# Substitutions in a nanobody designed against a Roadblock/LAMTOR2 domain protein

The target is a Roadblock/LAMTOR2 domain-containing protein from Nitrosarchaeum sp.

Target sequence: MISYDEICEVLLRVDPSIRYVGILDGEKITFRKRTGLYSLLNTSENVKSATHALMRWQSRRVFAAKFGMPLYAMAEYKLIKRVTMQLKGNVILLVSMDKDAPHDKIIKKLLKIKEKLSTDT

Starting nanobody, numbered sequentially along the chain: EVQLQASGGGLVQPGGSLRLSCAASGITVGNNVMSWYRQAPGKQREVVATISPHVPPVYQDSVEGRFTISRDMAKNTVYLQMNSLKPEDTAVYFCNAFVTSPGPADYWGQGTQVTVSS

Here is the predicted structure of the unmutated complex.
Amino acid sequence: MISYDEICEVLLRVDPSIRYVGILDGEKITFRKRTGLYSLLNTSENVKSATHALMRWQSRRVFAAKFGMPLYAMAEYKLIKRVTMQLKGNVILLVSMDKDAPHDKIIKKLLKIKEKLSTDT
Amino acid sequence: EVQLQASGGGLVQPGGSLRLSCAASGITVGNNVMSWYRQAPGKQREVVATISPHVPPVYQDSVEGRFTISRDMAKNTVYLQMNSLKPEDTAVYFCNAFVTSPGPADYWGQGTQVTVSS
């Protein structure tokens, strides 16, 4: 049985440009961040950010009957890139990465790992 | 109690190969997240490859197709096979173990120098 701490660390290690991986399950957030990284958000800001990402994810599901379920969402800021995925059920995966990260390649790898975790556990 | 001993570094010409070894004690390499990191002069330490119990090995983009991480359960050792080496692979390479019991913690080996130069 794989823990959320292990999931976060494995995903964090997909690419050195990944800054942070978080899992929001209910009101609880589990996260890992790049070693030596100066955090842009404090703990309460991270919880708020994760909660808002869940709300946006739920909003995207409104058209799932027409478009299919959403696979990921990305926001590109001047300083970072942020990706949201559903891990399972109402559990949300959040990934932030450097502004120059190869996000297309990273997202493909994250989706593959997510798929493996859902089939083998 | 956890100890990681990295070895196998050296000087090699571009296009050459090296195999790094990380012998572990105090943990089982098959049950934990094992990684190779590298640190080039003046740069931050960065993850190169990761092997873990539940998913296929993962590689940073710049080494994918050239490097292979593997493990030998009987010897409790993790390997990094490095092929088609380039000057930009020059760095000190570190073995890392990430464990979750009793709580999340990292353990680091001493580095082994890899130099790719003509």
């Amino acid at each position: 049985m794989i823990s959320y701490d292990e999931i976060c660390e494995v995903l964090l290690r997909v690419d050195p440009s990944i800054r942070y991986v978080g899992i929001l399950d209910g009101e609880k957030i589990t996260f890992r961040k790049r070693t030596g990284l100066y955090s842009l958000l404090n703990t309460s800001e991270n919880v708020k950010s994760a909660t808002h990402a869940l709300m946006r994810w739920q909003s995207r599901r409104v058209f799932a009957a027409k478009f299919g379920m959403p696979l990921y969402a990305m926001a590109e800021y001047k300083l970072i890139k942020r990706v949201t995925m559903q891990l399972k059920g109402n559990v949300i995966l959040l990934v932030s990465m450097d502004k120059d990260a190869p996000h297309d390649k990273i997202i493909k790898k994250l989706l593959k790992i997510k798929e493996k975790l859902s089939t083998d556990t | 109690e956890v100890q990681l001993q990295a070895s196998g570094g050296g000087l090699v010409q571009p296009g050459g190969s090296l195999r790094l070894s990380c012998a572990a004690s105090g943990i089982t390499v098959g049950n934990n997240v094992m990684s190779w990191y590298r640190q080039a002069p003046g740069k931050q330490r960065e993850v190169v490859a990761t092997i873990s119990p539940h998913v296929p090995p993962v590689y940073q983009d710049s080494v994918e197709g050239r490097f292979t991480i593997s493990r030998d359960m009987a010897k409790n050792t993790v390997y990094l096979q490095m092929n088609s080496l380039k000057p930009e692979d020059t760095a000190v390479y570190f073995c890392n173990a990430f464990v979750t019991s009793p709580g999340p913690a990292d353990y680091w080996g001493q580095g082994t120098q890899v130099t790719v130069s003509s």

All structures here are computed, and the effect of each substitution is inferred from how a model rates the predicted interface, not from measurement.

1. The first design makes T100L in the nanobody's CDR3, and predicted affinity rises. Threonine only grazes target S3, D5 and E6, whereas the longer leucine packs against D5 and E6, probably using the carbon stems of these acidic helix residues. In CDR2, S52 gains a hydrogen bond to E6, and both S52 and P53 now pack against it. Framework Y37 lets go of target R13, and the binder's D106 loses its salt bridge to R32. This design becomes the incumbent.

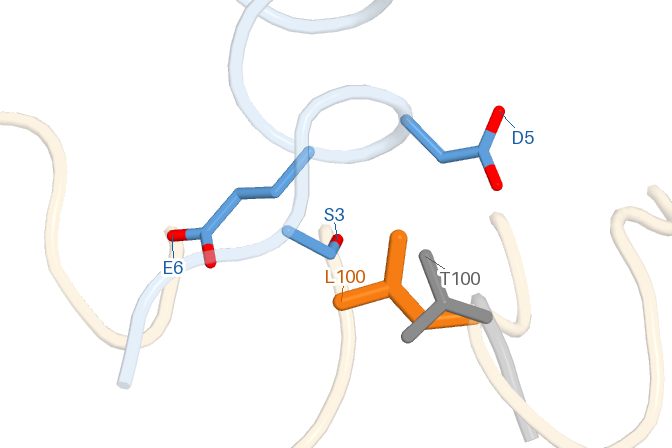
T100L beside target S3, D5 and E6, with the old side chain in gray, the new one in orange and target residues in blue. These views use one predicted model apiece and draw its polar contacts as dashes; a bond that most other predictions lack is treated as absent in the text.

2. Next come F98Y, L100R and P104R, all in CDR3. Predicted affinity falls sharply. Both arginines form salt bridges with target D5, but position 100 stops packing on E6, and Y98 keeps the phenylalanine's contact with E9 while losing R32. Pairing charges on an exposed surface may not repay the lost packing, though the three effects cannot be separated. The incumbent stays.

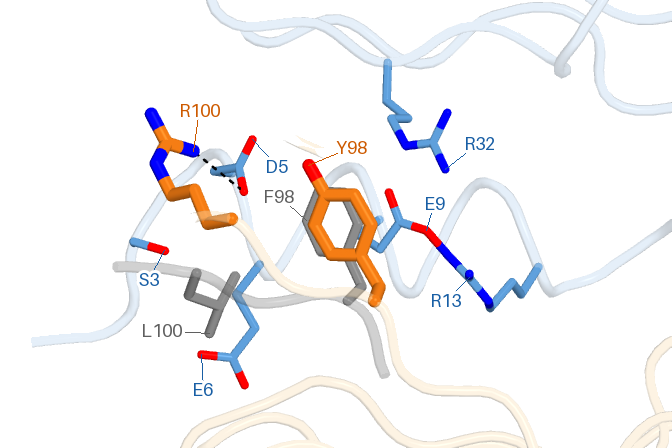
F98Y and L100R, shown with target D5, E6, E9, R13 and R32.

3. With V33I in CDR1, predicted affinity holds about level. The incumbent's valine packs on target V10, and isoleucine's extra carbon extends that contact to E6 and E9 on the same helix. Meanwhile the binder's F98 loses its packing on R32, which may offset the gain. The substitution is not kept.

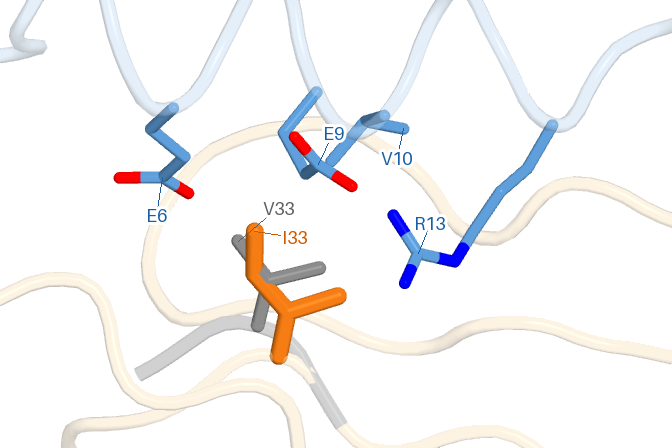
V33I among target E6, E9, V10 and R13.

4. P53Y puts an aromatic ring into CDR2, and predicted affinity drops steeply. Proline packs against target E6; tyrosine makes a backbone hydrogen bond to it instead. Further along the loop, V55 loses its own backbone bond to E6 and its packing on E6 and I7. The bulky ring seems to unsettle the loop's fit, and the incumbent stands.

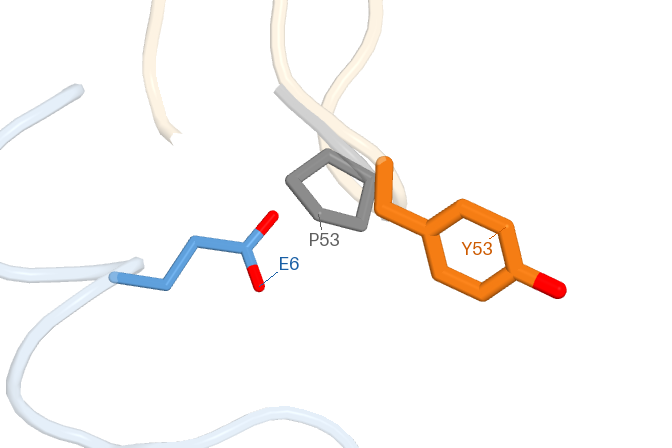
P53Y next to target E6.

5. Y59R, at the end of CDR2, leaves predicted affinity essentially unchanged. Tyrosine and arginine alike only brush target K109, so the new positive charge has little to act on. The binder's Y37 regains its packing on R13 without any evident benefit, and Y59 stays.

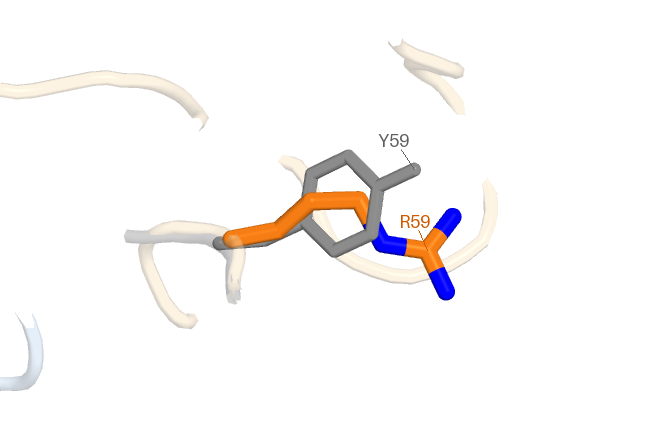
Y59R, with no target residue near enough to be drawn.

6. This design combines V33I in CDR1 with F98N and P104E in CDR3. Predicted affinity rises. I33 again spreads across target E6, E9 and V10. N98 gives up the phenylalanine's packing on R32 but stays against E9 and hydrogen-bonds to it, as an amide beside a carboxylate can. P104 only skimmed R32, and E104 has no steady partner. Elsewhere in the binder, T50 packs on R13, L100 reaches E9 and D106 moves away from E9's like charge, while N96 loses its hydrogen bond to R13. V33I did little alone, so the gain probably needs at least one CDR3 substitution. All three pass into the new incumbent.

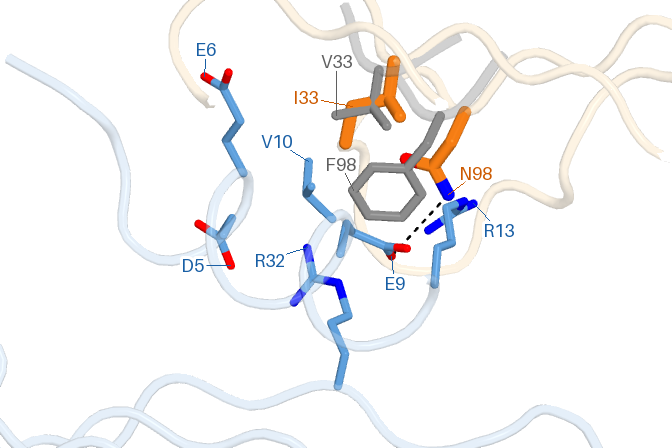
V33I and F98N, shown with target E6, E9, V10, R13 and R32.

7. Lengthening a CDR3 acid with D106E makes little difference to predicted affinity. Aspartate forms a salt bridge with target R13, which glutamate fails to hold. The binder's E104 picks up a bridge to R32, though it also comes near the like charge of D5, as framework D61 does with D15. These shifts may roughly cancel. D106 is retained.

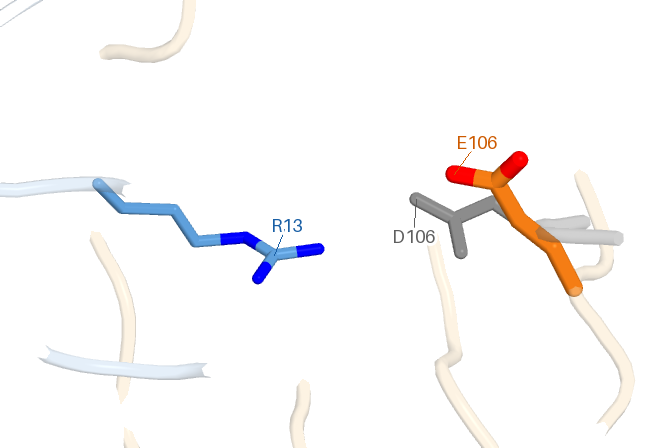
D106E beside target R13.

8. After P56M in CDR2, predicted affinity is much as before. Proline rests on target K116, while the long, flexible methionine also reaches K112 and I113. However, the binder's I33 loses V10, V47 loses R13, and V55 trades L117 for I2. Packing appears to be redistributed more than improved, and the incumbent is unchanged.

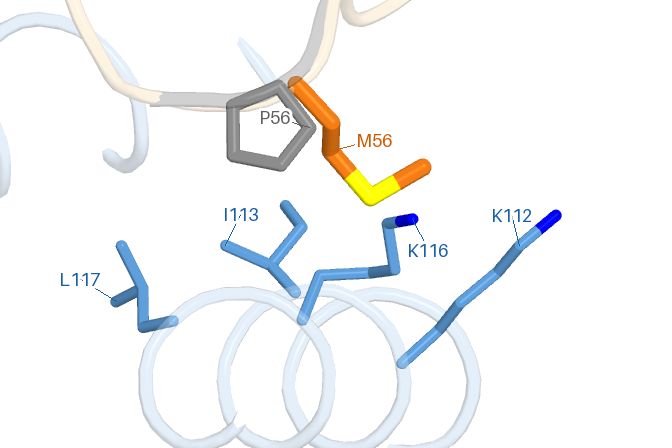
P56M against target K112, I113, K116 and L117.

9. The next design carries S52E in CDR2. Predicted affinity falls a long way, and the complex no longer has a reliable modelled arrangement. In the incumbent, the small serine packs against target E6 and hydrogen-bonds to it. Glutamate would replace that donor with a larger, negative group right beside the target's acid, so crowding and repulsion are both plausible causes. Serine stays.

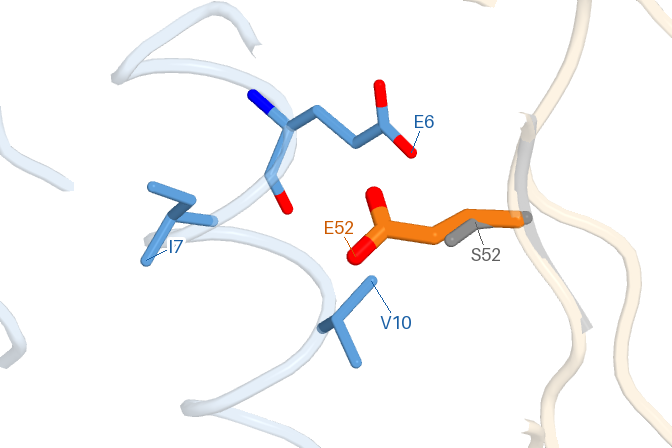
S52E laid onto the earlier design's pose, with target E6, I7 and V10.

10. P53E places a glutamate one position further on, and predicted affinity scarcely moves. Proline's packing on target E6 gives way to a backbone hydrogen bond, with the two acids close together. The bond may offset the repulsion, or the side chain may have more freedom here than at position 52. The substitution is not carried forward.

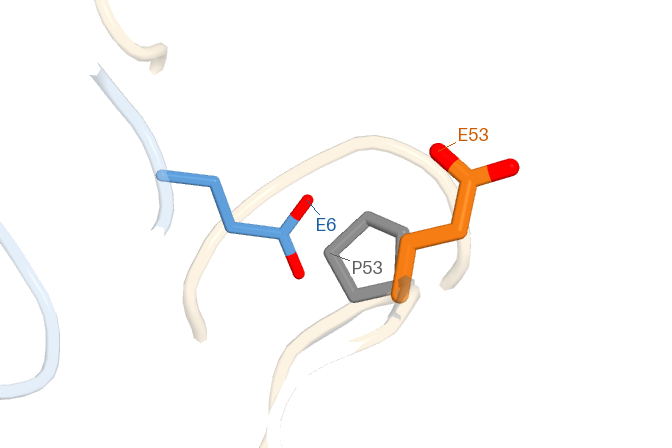
P53E next to target E6.

11. I33V in CDR1 is joined by N98F and L100S in CDR3. The result is a large fall in predicted affinity, with no dependable placement of the nanobody. In the incumbent, these positions together cover target D5, E6, E9 and V10. Since V33 and F98 were both present in design 1, suspicion falls on serine, which is too short to reproduce the leucine's packing. L100S is not tested alone, so this remains an inference. None of the three is kept.

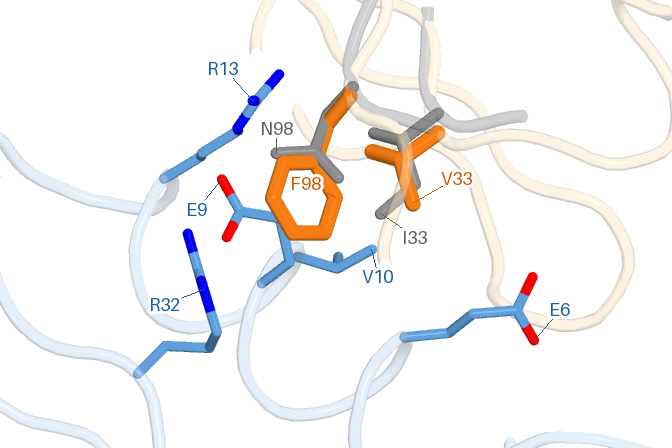
I33V and N98F, shown with target E6, E9, V10, R13 and R32.

12. With T28S in CDR1 and N98F and S101Y in CDR3, predicted affinity stays about the same. Position 28 has no lasting contact in either form. F98 packs on target E9 without the asparagine's hydrogen bond, while Y101 makes one to D5, which serine did not reach. The binder's E104 gains a salt bridge to R32, but D106 loses its bridge to R13, and V55 and L100 each shed some packing. The incumbent remains.

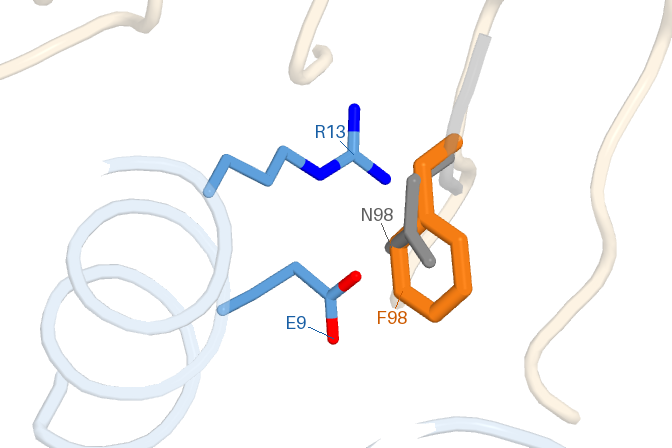
N98F beside target E9 and R13.

13. This design makes one substitution in each CDR: S35Y, P53N and L100H. Predicted affinity falls. Y35 packs on target R13, which serine only grazed, and N53 swaps proline's packing on E6 for a backbone hydrogen bond. H100 makes just glancing contact with E6 and R32, where leucine lay against D5, E6 and E9. The binder's V47 and T50 also come off R13, although Y37 hydrogen-bonds to it. Losing the leucine is a plausible cause, but the other substitutions may contribute. All three are dropped.

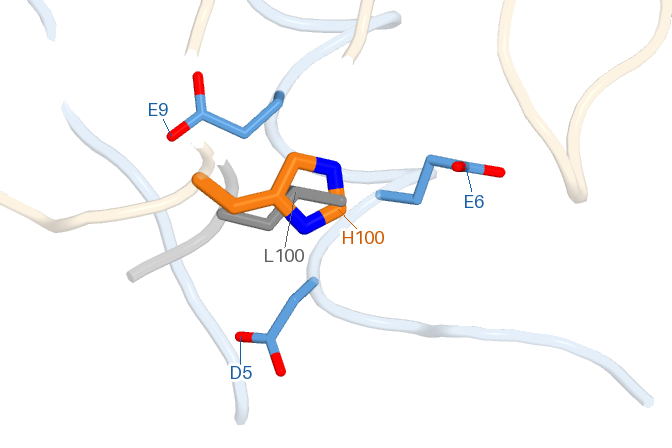
L100H near target D5, E6 and E9.

14. Trimming CDR2 with V55A has no clear effect on predicted affinity. Valine packs on target E6, I7, V10 and L117. Alanine keeps only the V10 packing, but it preserves the backbone hydrogen bond to E6. That suggests the position of the main chain matters more here than the reach of the side chain. V55 stays in the incumbent.

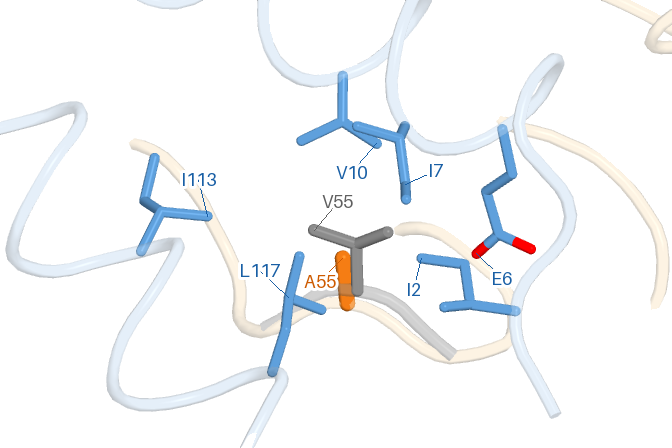
V55A among target E6, I7, V10 and L117.

15. H54L and V55F in CDR2, together with D106R in CDR3, send predicted affinity sharply down, and the modelled pose becomes uncertain. The incumbent's H54 packs on target I2 and hydrogen-bonds to E6 through both backbone and side chain; leucine cannot supply the side-chain bond. Phenylalanine may be too large for the valine's place, and R106 would put a positive charge where aspartate paired with R13. Any of these could be responsible, and none is kept.

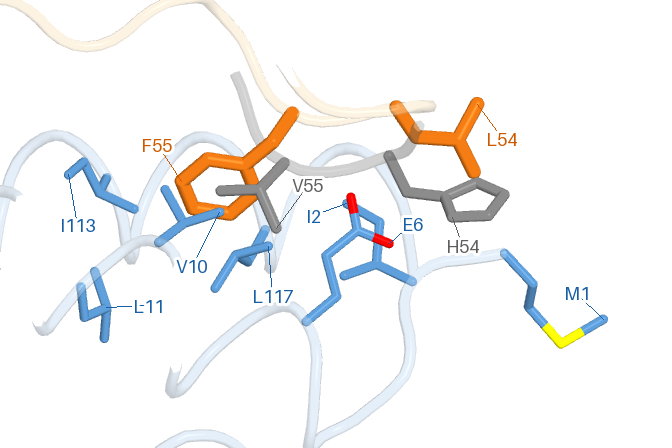
V55F and H54L, shown with target I2, E6, V10, I113 and L117.

16. P57I replaces a CDR2 proline, and predicted affinity rises. Neither side chain has a steady contact with the target, so direct contacts do not explain the gain. Removing the proline ring may let the loop settle differently: the neighboring P56 now packs on target I113, and T50 on V10. At the same time V55 loses L117, N98 loses its hydrogen bond to E9, L100 comes off E9, and E104 moves near that acid. This design is the new incumbent.

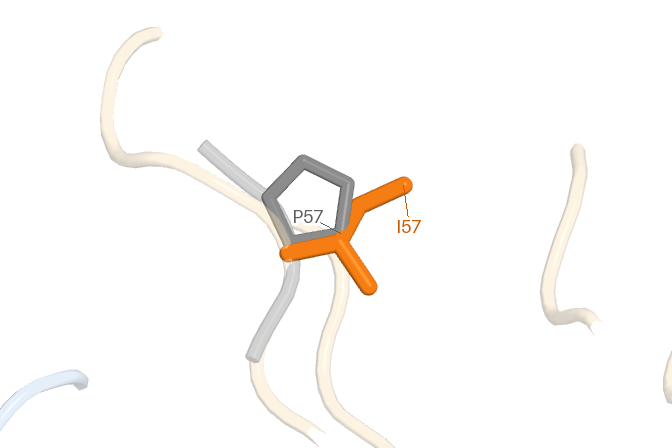
P57I, with no target residue within drawing range.

17. S52F, P56F and Y59N all alter CDR2. Predicted affinity falls heavily. F52 packs on target E6 and V10 but cannot make the serine's hydrogen bond to E6. F56 keeps I113 and K116 while losing L117, and N59 lacks the backbone bond that Y59 now makes to K109. In CDR1, I33 comes off E6 and V10, and S35 loses a hydrogen bond to R13. A ring at position 52 may be wedging the surfaces apart, though it is not tested alone. The incumbent holds.

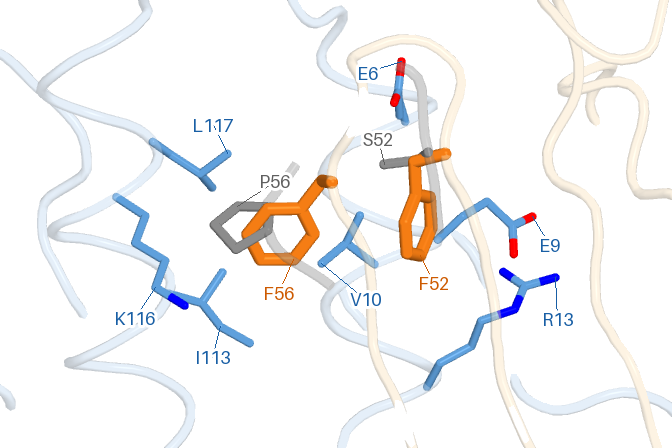
P56F and S52F, shown with target E6, V10, I113, K116 and L117.

18. N98F on its own, in CDR3, leaves predicted affinity about where it was. Asparagine and phenylalanine both pack against target E9, and the only other change is that framework V47 loses its contact with R13. In this setting, position 98 seems to accept either an amide or a ring. N98 is retained.

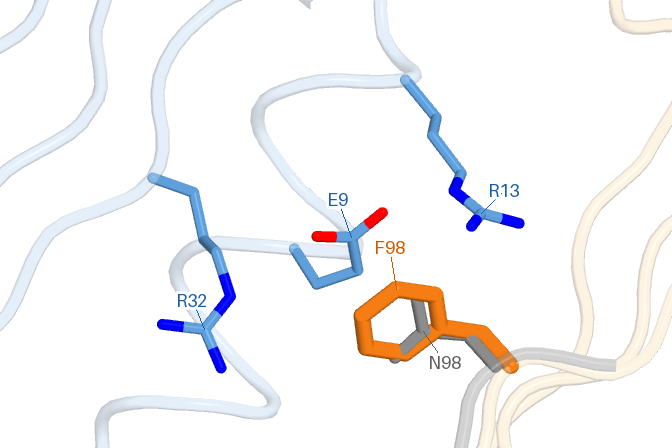
N98F with target E9, R13 and R32.

The best design overall is design 16, which carries V33I, P57I, F98N, T100L and P104E. Its predicted affinity is far above that of the starting nanobody, and its interface is modelled with confidence.

Final sequence: EVQLQASGGGLVQPGGSLRLSCAASGITVGNNIMSWYRQAPGKQREVVATISPHVPIVYQDSVEGRFTISRDMAKNTVYLQMNSLKPEDTAVYFCNANVLSPGEADYWGQGTQVTVSS

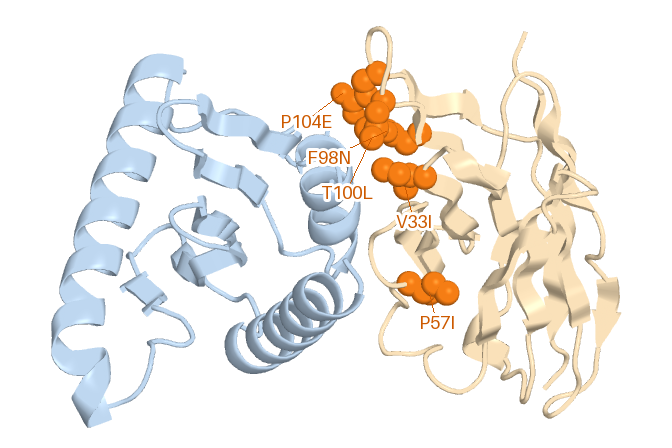
The final complex, with the target in pale blue, the binder in pale orange and the side chains that differ from the start as orange spheres.

The predictions favor a binder that fits closely along the target helix bearing D5, E6, E9, V10 and R13, with E6 at the center. CDR2 holds that glutamate through the side chains of S52 and H54 and the backbones of H54 and V55. Position 52 appears to need a small hydrogen-bond donor, since both designs that enlarge it fare much worse. Position 53 accepts proline or glutamate but does poorly with tyrosine, and position 55 can shrink to alanine.

Around this center, the predictions favor moderately sized aliphatic side chains. Leucine at binder position 100 covers target D5 and E6, and the designs carrying arginine, serine or histidine there all lose ground, though each has other substitutions too. Isoleucine or valine at 33 covers V10, and P56 lies against I113, K116 and L117 on a second helix. Isoleucine is preferred to proline at 57, apparently for an indirect reason.

At the edges, the binder's acids meet the target's bases: D61 with K105 and K109, E104 with R32, and D106 with R13. The last of these pairs can be lost at little predicted cost when the E104 pair forms, and positions 59 and 98 also allow some variety. What the predictions discourage is bulk or negative charge at 52, a large ring at 53, and giving up the leucine at 100, even in exchange for a salt bridge.